# Minibinder designs against a bacterial DUF1572 domain-containing protein

Target sequence: MIIESFTKIFERDILKIAVELNQYNDEKLIWTKQGLVTNSAGNLALHLIGNLNHFIGFALGNTGYVRTRELEFSTTFRSRDEVIKDLHETISMVKISLGKLNDDNLNSIFPLEYNGEKVTVAHMLMHLLTHLNYHVGQINYHRRMIGAAS

Starting binder sequence: SMMAQLNKKEQRAARRLFRRMNAASRRVFRRLVRASGSARKVLRAIRLMARHVLRSKEGSKVGVRLFGYEVKAEKKNGRVHLTAKKIKKN

Computed backbone of the complex, before any changes:
């Protein structure tokens, strides 16, 4: 089923974030902002947790999640282990929420507007995957440039 | 007063939060309300910070940039301890 493929790819890419965060020599470096890099890997991880819990958890899974997007980018530190725990909880949320759907649901209209437009569930899930993978790439480069400061 | 900016539900939430804080931390909260002009915005942010540290182990910390301050919350003796330091822009 196509929905199972979405679920597997979400899990793969969320797990990549956790792997990246574990490779920082000092967990404080996860939160470093330097030069033109205005968002740390920590902020991007929190942003992805909030984004996925909102659009998949709240919107599709009826989890009751309340997103506070501004705190995703204004947080200046949290422990690495606590962020990784949140990432694993996000994987569990995605599995449960998408597990309620079948491929027929993919053609239904997504329950929230995106950029003022109505899109299908399939369209929104594709967007969320590309958005996730885009930021995984940013986190990887943040780690390579900053995460080995010794 | 800051309570006057809040509806009944928000006032109950603020009182629950303050019971987990010492006087110094409540003063930090009031300072942030003055800096922001919004008890609602400060309450929302501090409740999330407090929930995070209280659900975690003793000594858990979170730092957030709020309204020109670096605000830190820490779990100490099952309570929420707030500090705030003014941020200088470079």
């Amino acid at each position: 089923m196509i929905i199972e493929s979405f679920t597997k790819i979400f899990e793969r890419d969320i797990l990549k974030i956790a792997v990246e965060l574990n490779q920082y020599n000092d967990e404080k470096l996860i939160w470093t902002k330097q030069g033109l890099v205005t968002n740390s890997a920590g902020n991007l991880a929190l942003h992805l947790i909030g984004n996925l819990n909102h659009f998949i958890g709240f919107a599709l899974g009826n989890t009751g999640y309340v997103r506070t997007r501004e705190l995703e980018f204004s947080t200046t530190f949290r422990s690495r282990d606590e962020v990784i725990k949140d990432l694993h909880e996000t994987i569990s949320m995605v599995k449960i929420s998408l597990g309620k759907l079948n491929d027929d649901n993919l053609n239904s209209i997504f329950p929230l507007e995106y950029n003022g437009e109505k899109v299908t569930v399939a369209h929104m899930l594709m967007h969320l995957l590309t958005h996730l993978n885009y930021h995984v790439g940013q986190i990887n480069y943040h780690r390579r440039m900053i995460g080995a400061a010794s | 007063s800051m309570m006057a900016q809040l509806n009944k539900k928000e006032q109950r939430a603020a009182r629950r939060l303050f019971r987990r804080m010492n006087a110094a931390s409540r003063r930090v909260f009031r300072r942030l309300v003055r800096a922001s002009g919004s008890a609602r915005k400060v309450l929302r942010a501090i409740r999330l910070m407090a929930r995070h540290v209280l659900r975690s182990k003793e000594g858990s910390k979170v730092g957030v940039r709020l309204f020109g301050y670096e605000v830190k919350a820490e779990k100490k003796n099952g309570r929420v301890h707030l500090t705030a330091k003014k941020i200088k822009k470079n």

All structures and binding effects described here are computed, not measured.

1. K61E/V64L is predicted to bind far more weakly than the starting design, which remains the incumbent. Both mutations lie in the binder's first strand. E61 still rests against target F77, while L64 keeps valine's contacts with target S74 and T75, reaches L71 and adds a backbone hydrogen bond to T76. These contacts do not explain the drop. An acid at 61 or extra bulk at 64 could be responsible.

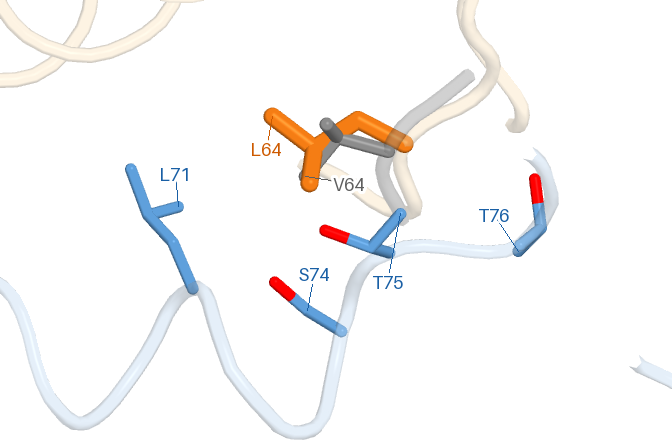
Binder V64L with target L71, S74, T75 and T76, showing the old side chain in gray, the new one in orange and target residues in blue. Here and below, any dashes link polar atoms that lie close in one sampled model; the text goes by what most predictions agree on, which may be fewer bonds.

2. E70M, in the binder's second strand, scores far below the incumbent. Methionine still touches target T76 but loses the hydrogen bond that glutamate makes to it. Binder R65 also loses its hydrogen bond to the backbone of target F73 and its packing against S74. The threonine hydroxyl probably needs a polar partner, for which nonpolar contact is a poor substitute.

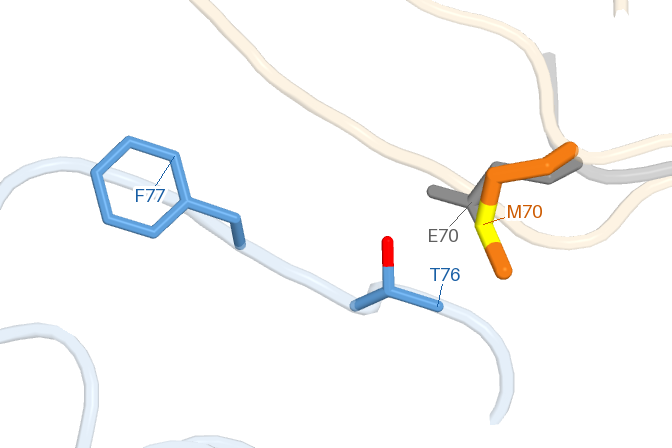
Binder E70M beside target T76 and F77.

3. L48M/S56K is a poorer predicted binder than the incumbent. In binder helix 3, M48 keeps contact with target L71 but leaves T68. In the following loop, K56 trades serine's hydrogen bond to target E82 for a salt bridge with D86, bringing its positive charge close to target R78. Repulsion may offset the new salt bridge, though neither mutation is tested alone.

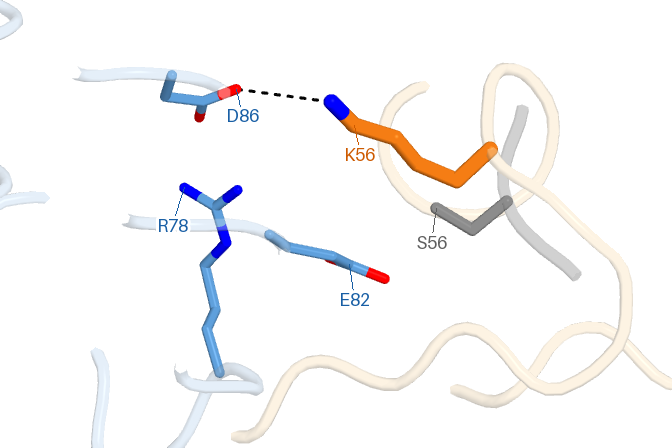
Binder S56K with target R78, E82 and D86.

4. R44E/A45E, in binder helix 3, is predicted to impair binding. Binder R44 forms a salt bridge with target E70, whereas E44 finds no lasting partner. Position 45 only grazes target L71 as either residue, and binder S56 loses its hydrogen bond to target E82. Removing a positive charge and adding acids near a target glutamate is a plausible cause.

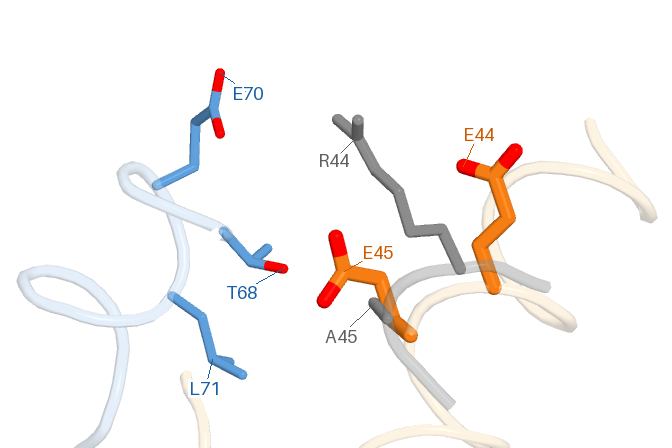
Binder R44E/A45E with target T68, E70 and L71.

5. A45I/G63S scores far below the incumbent. The binder cannot be placed reliably on the target, so there are no new contacts to interpret. In the incumbent, binder A45 hardly reaches target L71, but G63 in the first strand pairs its backbone with those of target T76 and F77. A side chain at 63 may obstruct that close approach, although the isoleucine could also contribute.

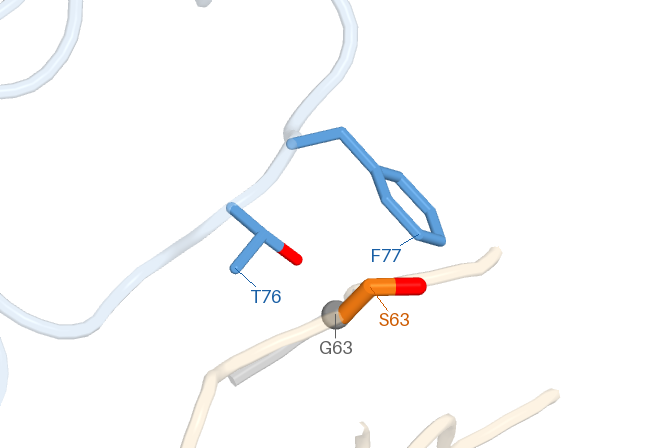
Binder G63S laid onto the earlier design's pose, with target T76 and F77.

6. A45W is predicted to bind more weakly than the incumbent. Where alanine only brushes target L71, tryptophan lies against both L71 and S74. Meanwhile binder R65 loses its hydrogen bond to the backbone of target F73. The large ring may crowd the region where the binder's helix and strand meet the target, costing more than its added contact returns.

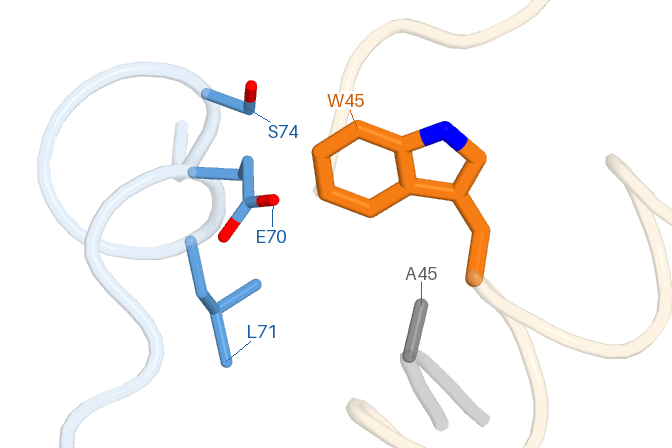
Binder A45W near target E70, L71 and S74.

7. V64E/R65H is a much poorer predicted binder, and no dependable bound arrangement emerges. In the incumbent, binder V64 sits against target S74 and T75, while R65 pairs backbones with S74 and touches T76. Placing an acid in this snug stretch, or shortening the arginine, could unsettle the strand pairing. The two effects cannot be separated.

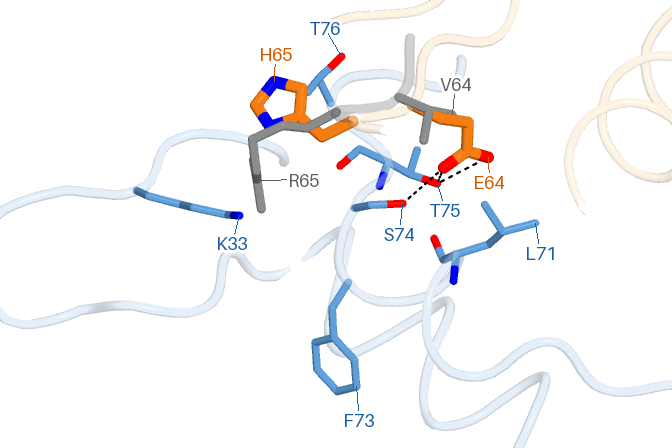
Binder V64E/R65H with target K33, L71, F73, S74, T75 and T76.

8. K61M scores about level with the incumbent and is not carried forward. Methionine lies against target F77 just as lysine does. This suggests that the aromatic ring mainly uses the nonpolar length of the binder side chain, and that a positive charge at 61 is dispensable.

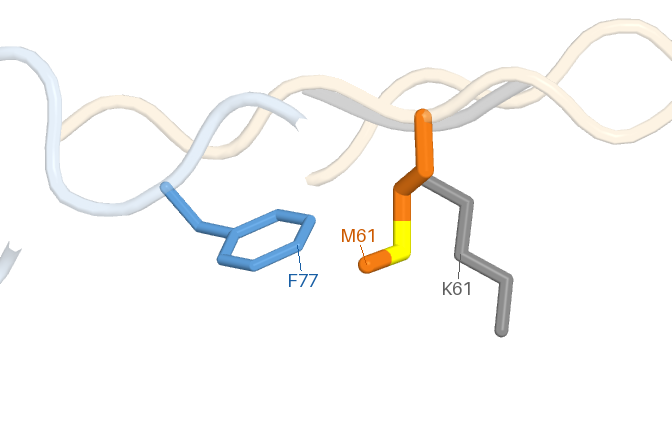
Binder K61M beside target F77.

9. S56N is predicted to improve binding and becomes the incumbent. In the binder loop after helix 3, asparagine stays against target E82 but lacks serine's hydrogen bond to it, and binder R65 loses its packing against target S74. The contacts offer no clear reason for the gain. A compact, neutral amide may simply suit a loop that faces both acidic and basic target residues.

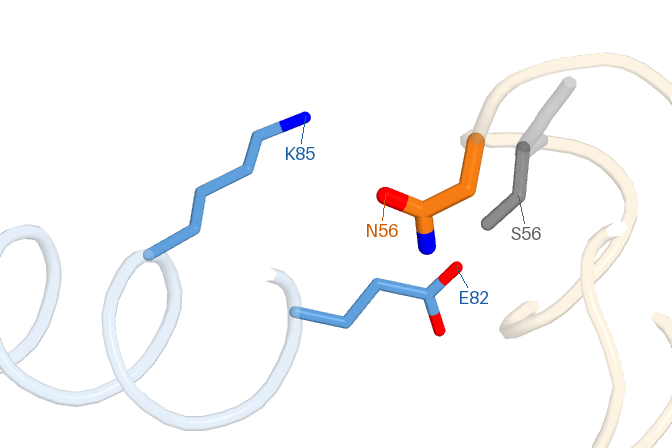
Binder S56N with target E82 and K85.

10. K61R/V64A is predicted to bind more tightly than the incumbent, and both mutations are carried forward with S56N. Binder K61, which by now only skims target F77 and its neighbors, gives way to an arginine that settles against the ring. A64 gives up valine's contact with target S74 and gains a backbone hydrogen bond to T76, while binder M49 comes to rest on target L71. A smaller residue at 64 may let the helix and strand seat more closely, but the arginine may equally contribute. The same backbone bond appears in design 1, so it does not by itself ensure a gain.

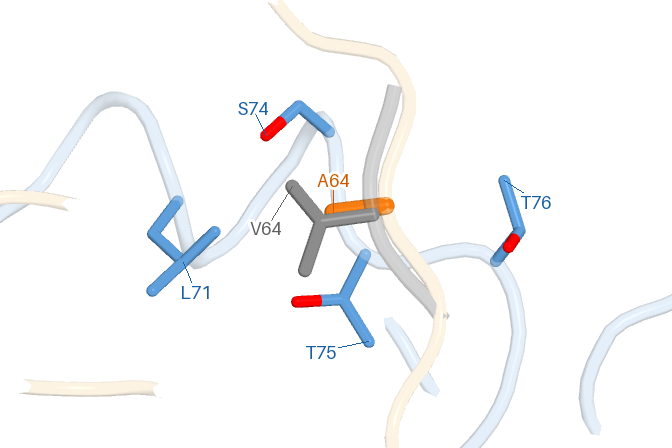
Binder V64A with target L71, S74, T75 and T76.

11. A45L leaves predicted binding essentially unchanged, so design 10 remains the incumbent. Alanine makes only glancing contact with target L71, and leucine extends toward target T68, E70 and L71 without settling on any of them. In this setting, binder helix 3 appears to tolerate a medium-sized hydrophobic residue at 45 without profiting from it.

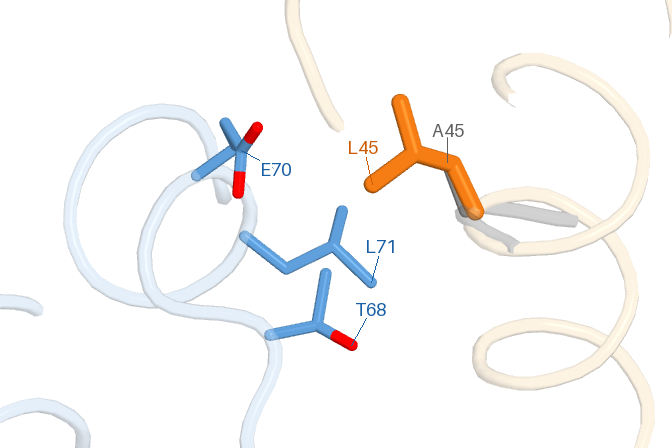
Binder A45L near target T68, E70 and L71.

12. R44Y/E70L is predicted to impair binding severely. In the incumbent, binder R44 leans on target T68. Tyrosine keeps that contact and adds hydrogen bonds to T68 and the backbone of target R67. Binder L70, however, touches target T76 without glutamate's hydrogen bond, and binder A64 loses its backbone bond to the same threonine. The resemblance to design 2 points to the losses around T76, though the tyrosine may carry a cost of its own.

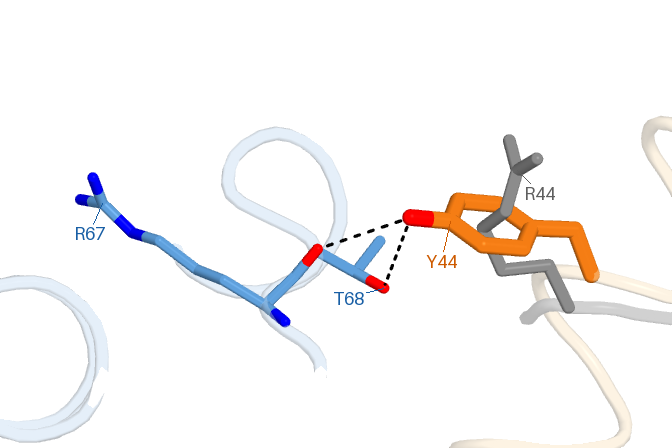
Binder R44Y beside target R67 and T68.

13. R44M/L66Y scores far below the incumbent. Binder M44 leaves target T68 and makes no persistent contact. In the first strand, Y66 presses against target L71, which L66 only brushes, while binder M49 loses its hold on that leucine. The tyrosine may displace M49, and removing the arginine may cost a useful positive charge near target E70.

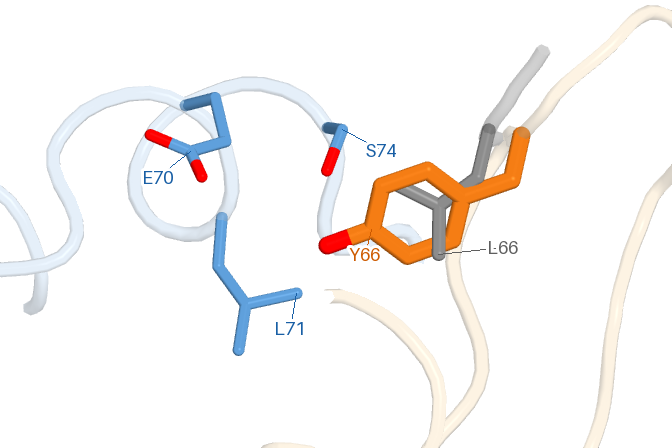
Binder L66Y with target E70, L71 and S74.

14. S60L is predicted to bind far more weakly than the incumbent. At the start of the binder's first strand, serine donates a hydrogen bond to target E82, whereas leucine merely grazes E82 and S79. A hydrogen bond that binder N56 makes to target K85 in the incumbent also disappears, as does the contact of binder M49 with target L71. The target carboxylate seems to need a polar partner here, perhaps one that also helps position the adjoining loop.

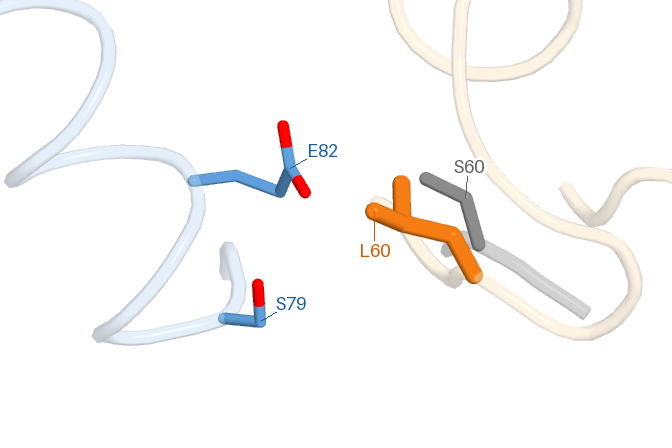
Binder S60L near target S79 and E82.

15. G63L/A64N is a far poorer predicted binder than the incumbent. The backbone hydrogen bonds from these binder positions to target T76 and F77 vanish, neither new residue keeps a stable contact, and the binder moves on the target. Binder M49 and H52 also part from target L71 and R78, respectively. As in design 5, replacing the glycine probably disrupts strand pairing, but again a second mutation prevents a firm assignment.

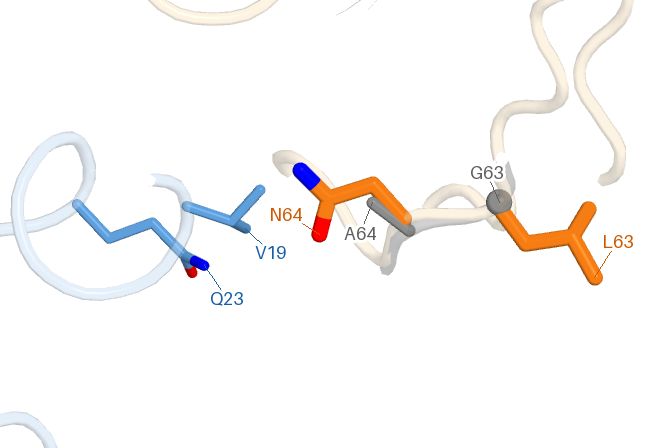
Binder G63L/A64N, with the old binder laid onto the new pose and target V19 and Q23 drawn.

16. A45L/L48A scores above the incumbent and replaces it. Binder L45 now sits against target E70 and L71, while A48 keeps contact with target T68 and releases L71. Since A45L alone is neutral in design 11, the gain depends on L48A, either by itself or in combination. A likely reading is that trimming position 48 makes room for the leucine a helical turn away to engage target L71.

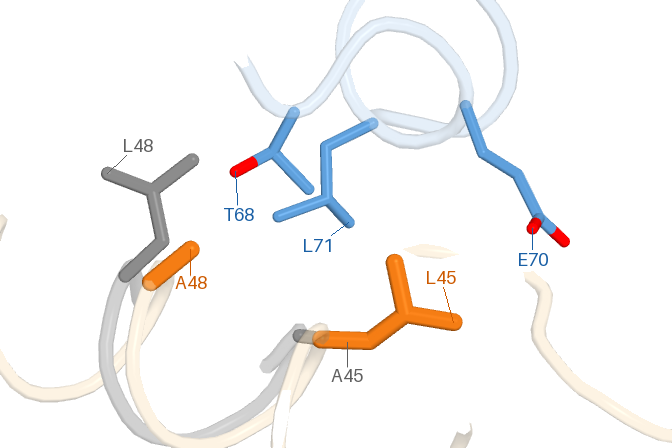
Binder A45L/L48A with target T68, E70 and L71.

17. S60Y/V62I is predicted to bind more weakly than the incumbent. Both binder strand positions keep their roles: Y60 hydrogen-bonds to target E82 and also lies against it, and I62 touches target R78 as valine does. Binder N56, however, loses its contact with target E82 and its hydrogen bond to K85. The tyrosine may supply a suitable hydroxyl on a frame too large for the neighboring loop, although V62I is not tested separately.

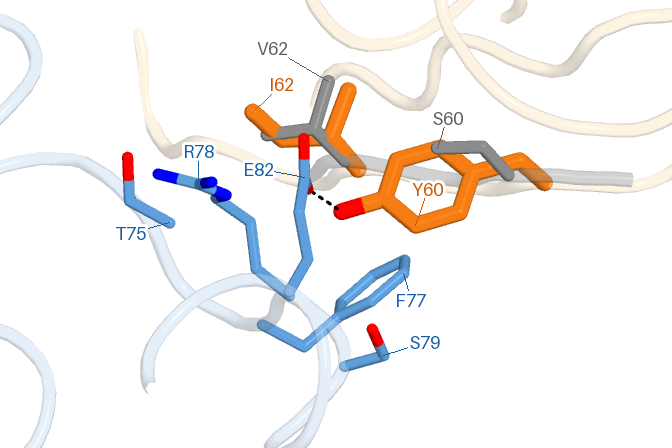
Binder S60Y/V62I with target T75, F77, R78, S79 and E82.

18. H52R/V62Q is predicted to bind about as tightly as the incumbent and is not kept. In binder helix 3, H52 has only slight contact with target R78. Arginine lies against that residue and forms a salt bridge with target D86, at the price of bringing like charges together. Binder Q62 retains contact with R78 and adds a hydrogen bond to target T75, while binder L45 slips off target L71. The gains and losses may cancel.

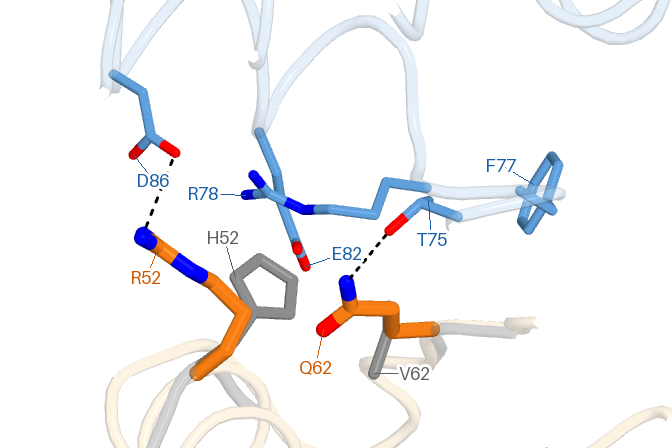
Binder H52R/V62Q with target T75, F77, R78, E82 and D86.

The best design overall is design 16, which carries A45L/L48A/S56N/K61R/V64A. It is predicted to bind far more tightly than the start, and its interface is modelled with confidence.

Final binder sequence: SMMAQLNKKEQRAARRLFRRMNAASRRVFRRLVRASGSARKVLRLIRAMARHVLRNKEGSRVGARLFGYEVKAEKKNGRVHLTAKKIKKN

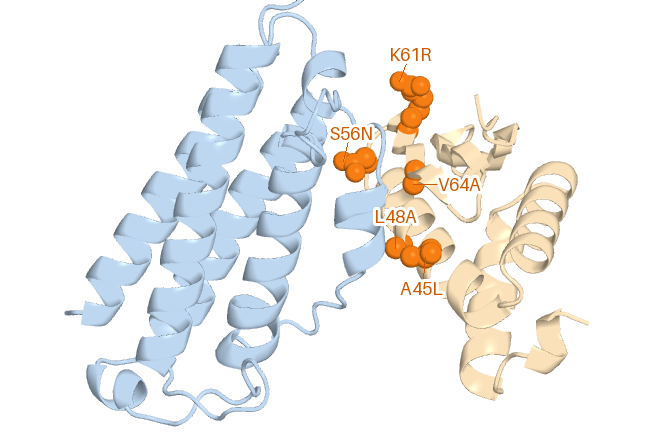
The whole final complex, with the target in pale blue, the binder in pale orange and side chains that differ from the start as orange spheres.

The predictions favor a binder whose first strand pairs with the target backbone, through binder G63 opposite target T76 and F77 and binder R65 opposite target S74. They support keeping glycine at 63, a small residue at 64 and arginine at 65, although the evidence comes from paired mutations. Alongside this pairing, binder V62 meets target R78, and binder R61 and K72 lie against target F77. Position 61 appears to need a long side chain more than a positive charge.

Around target E82, the predictions favor compact, neutral, polar binder residues: serine at 60 to donate a hydrogen bond, and asparagine at 56, which also reaches target K85. Nearby, binder R55 forms salt bridges with target D86 and E89 despite lying close to R78 and K85, though its contribution is untested. Glutamate is also favored at binder position 70, even though its bond to target T76 is not among the final design's contacts.

On helix 3, the predictions favor R44 opposite target E70, and leucine at 45 combined with alanine at 48, an arrangement in which binder L45, M49 and L66 gather around target L71. Single mutations argue against tryptophan at binder position 45, leucine at 60 and methionine at 70. Paired mutations add less certain warnings against replacing R44 or G63, placing acids at 44, 45, 61 or 64, and putting tyrosine at 60 or 66.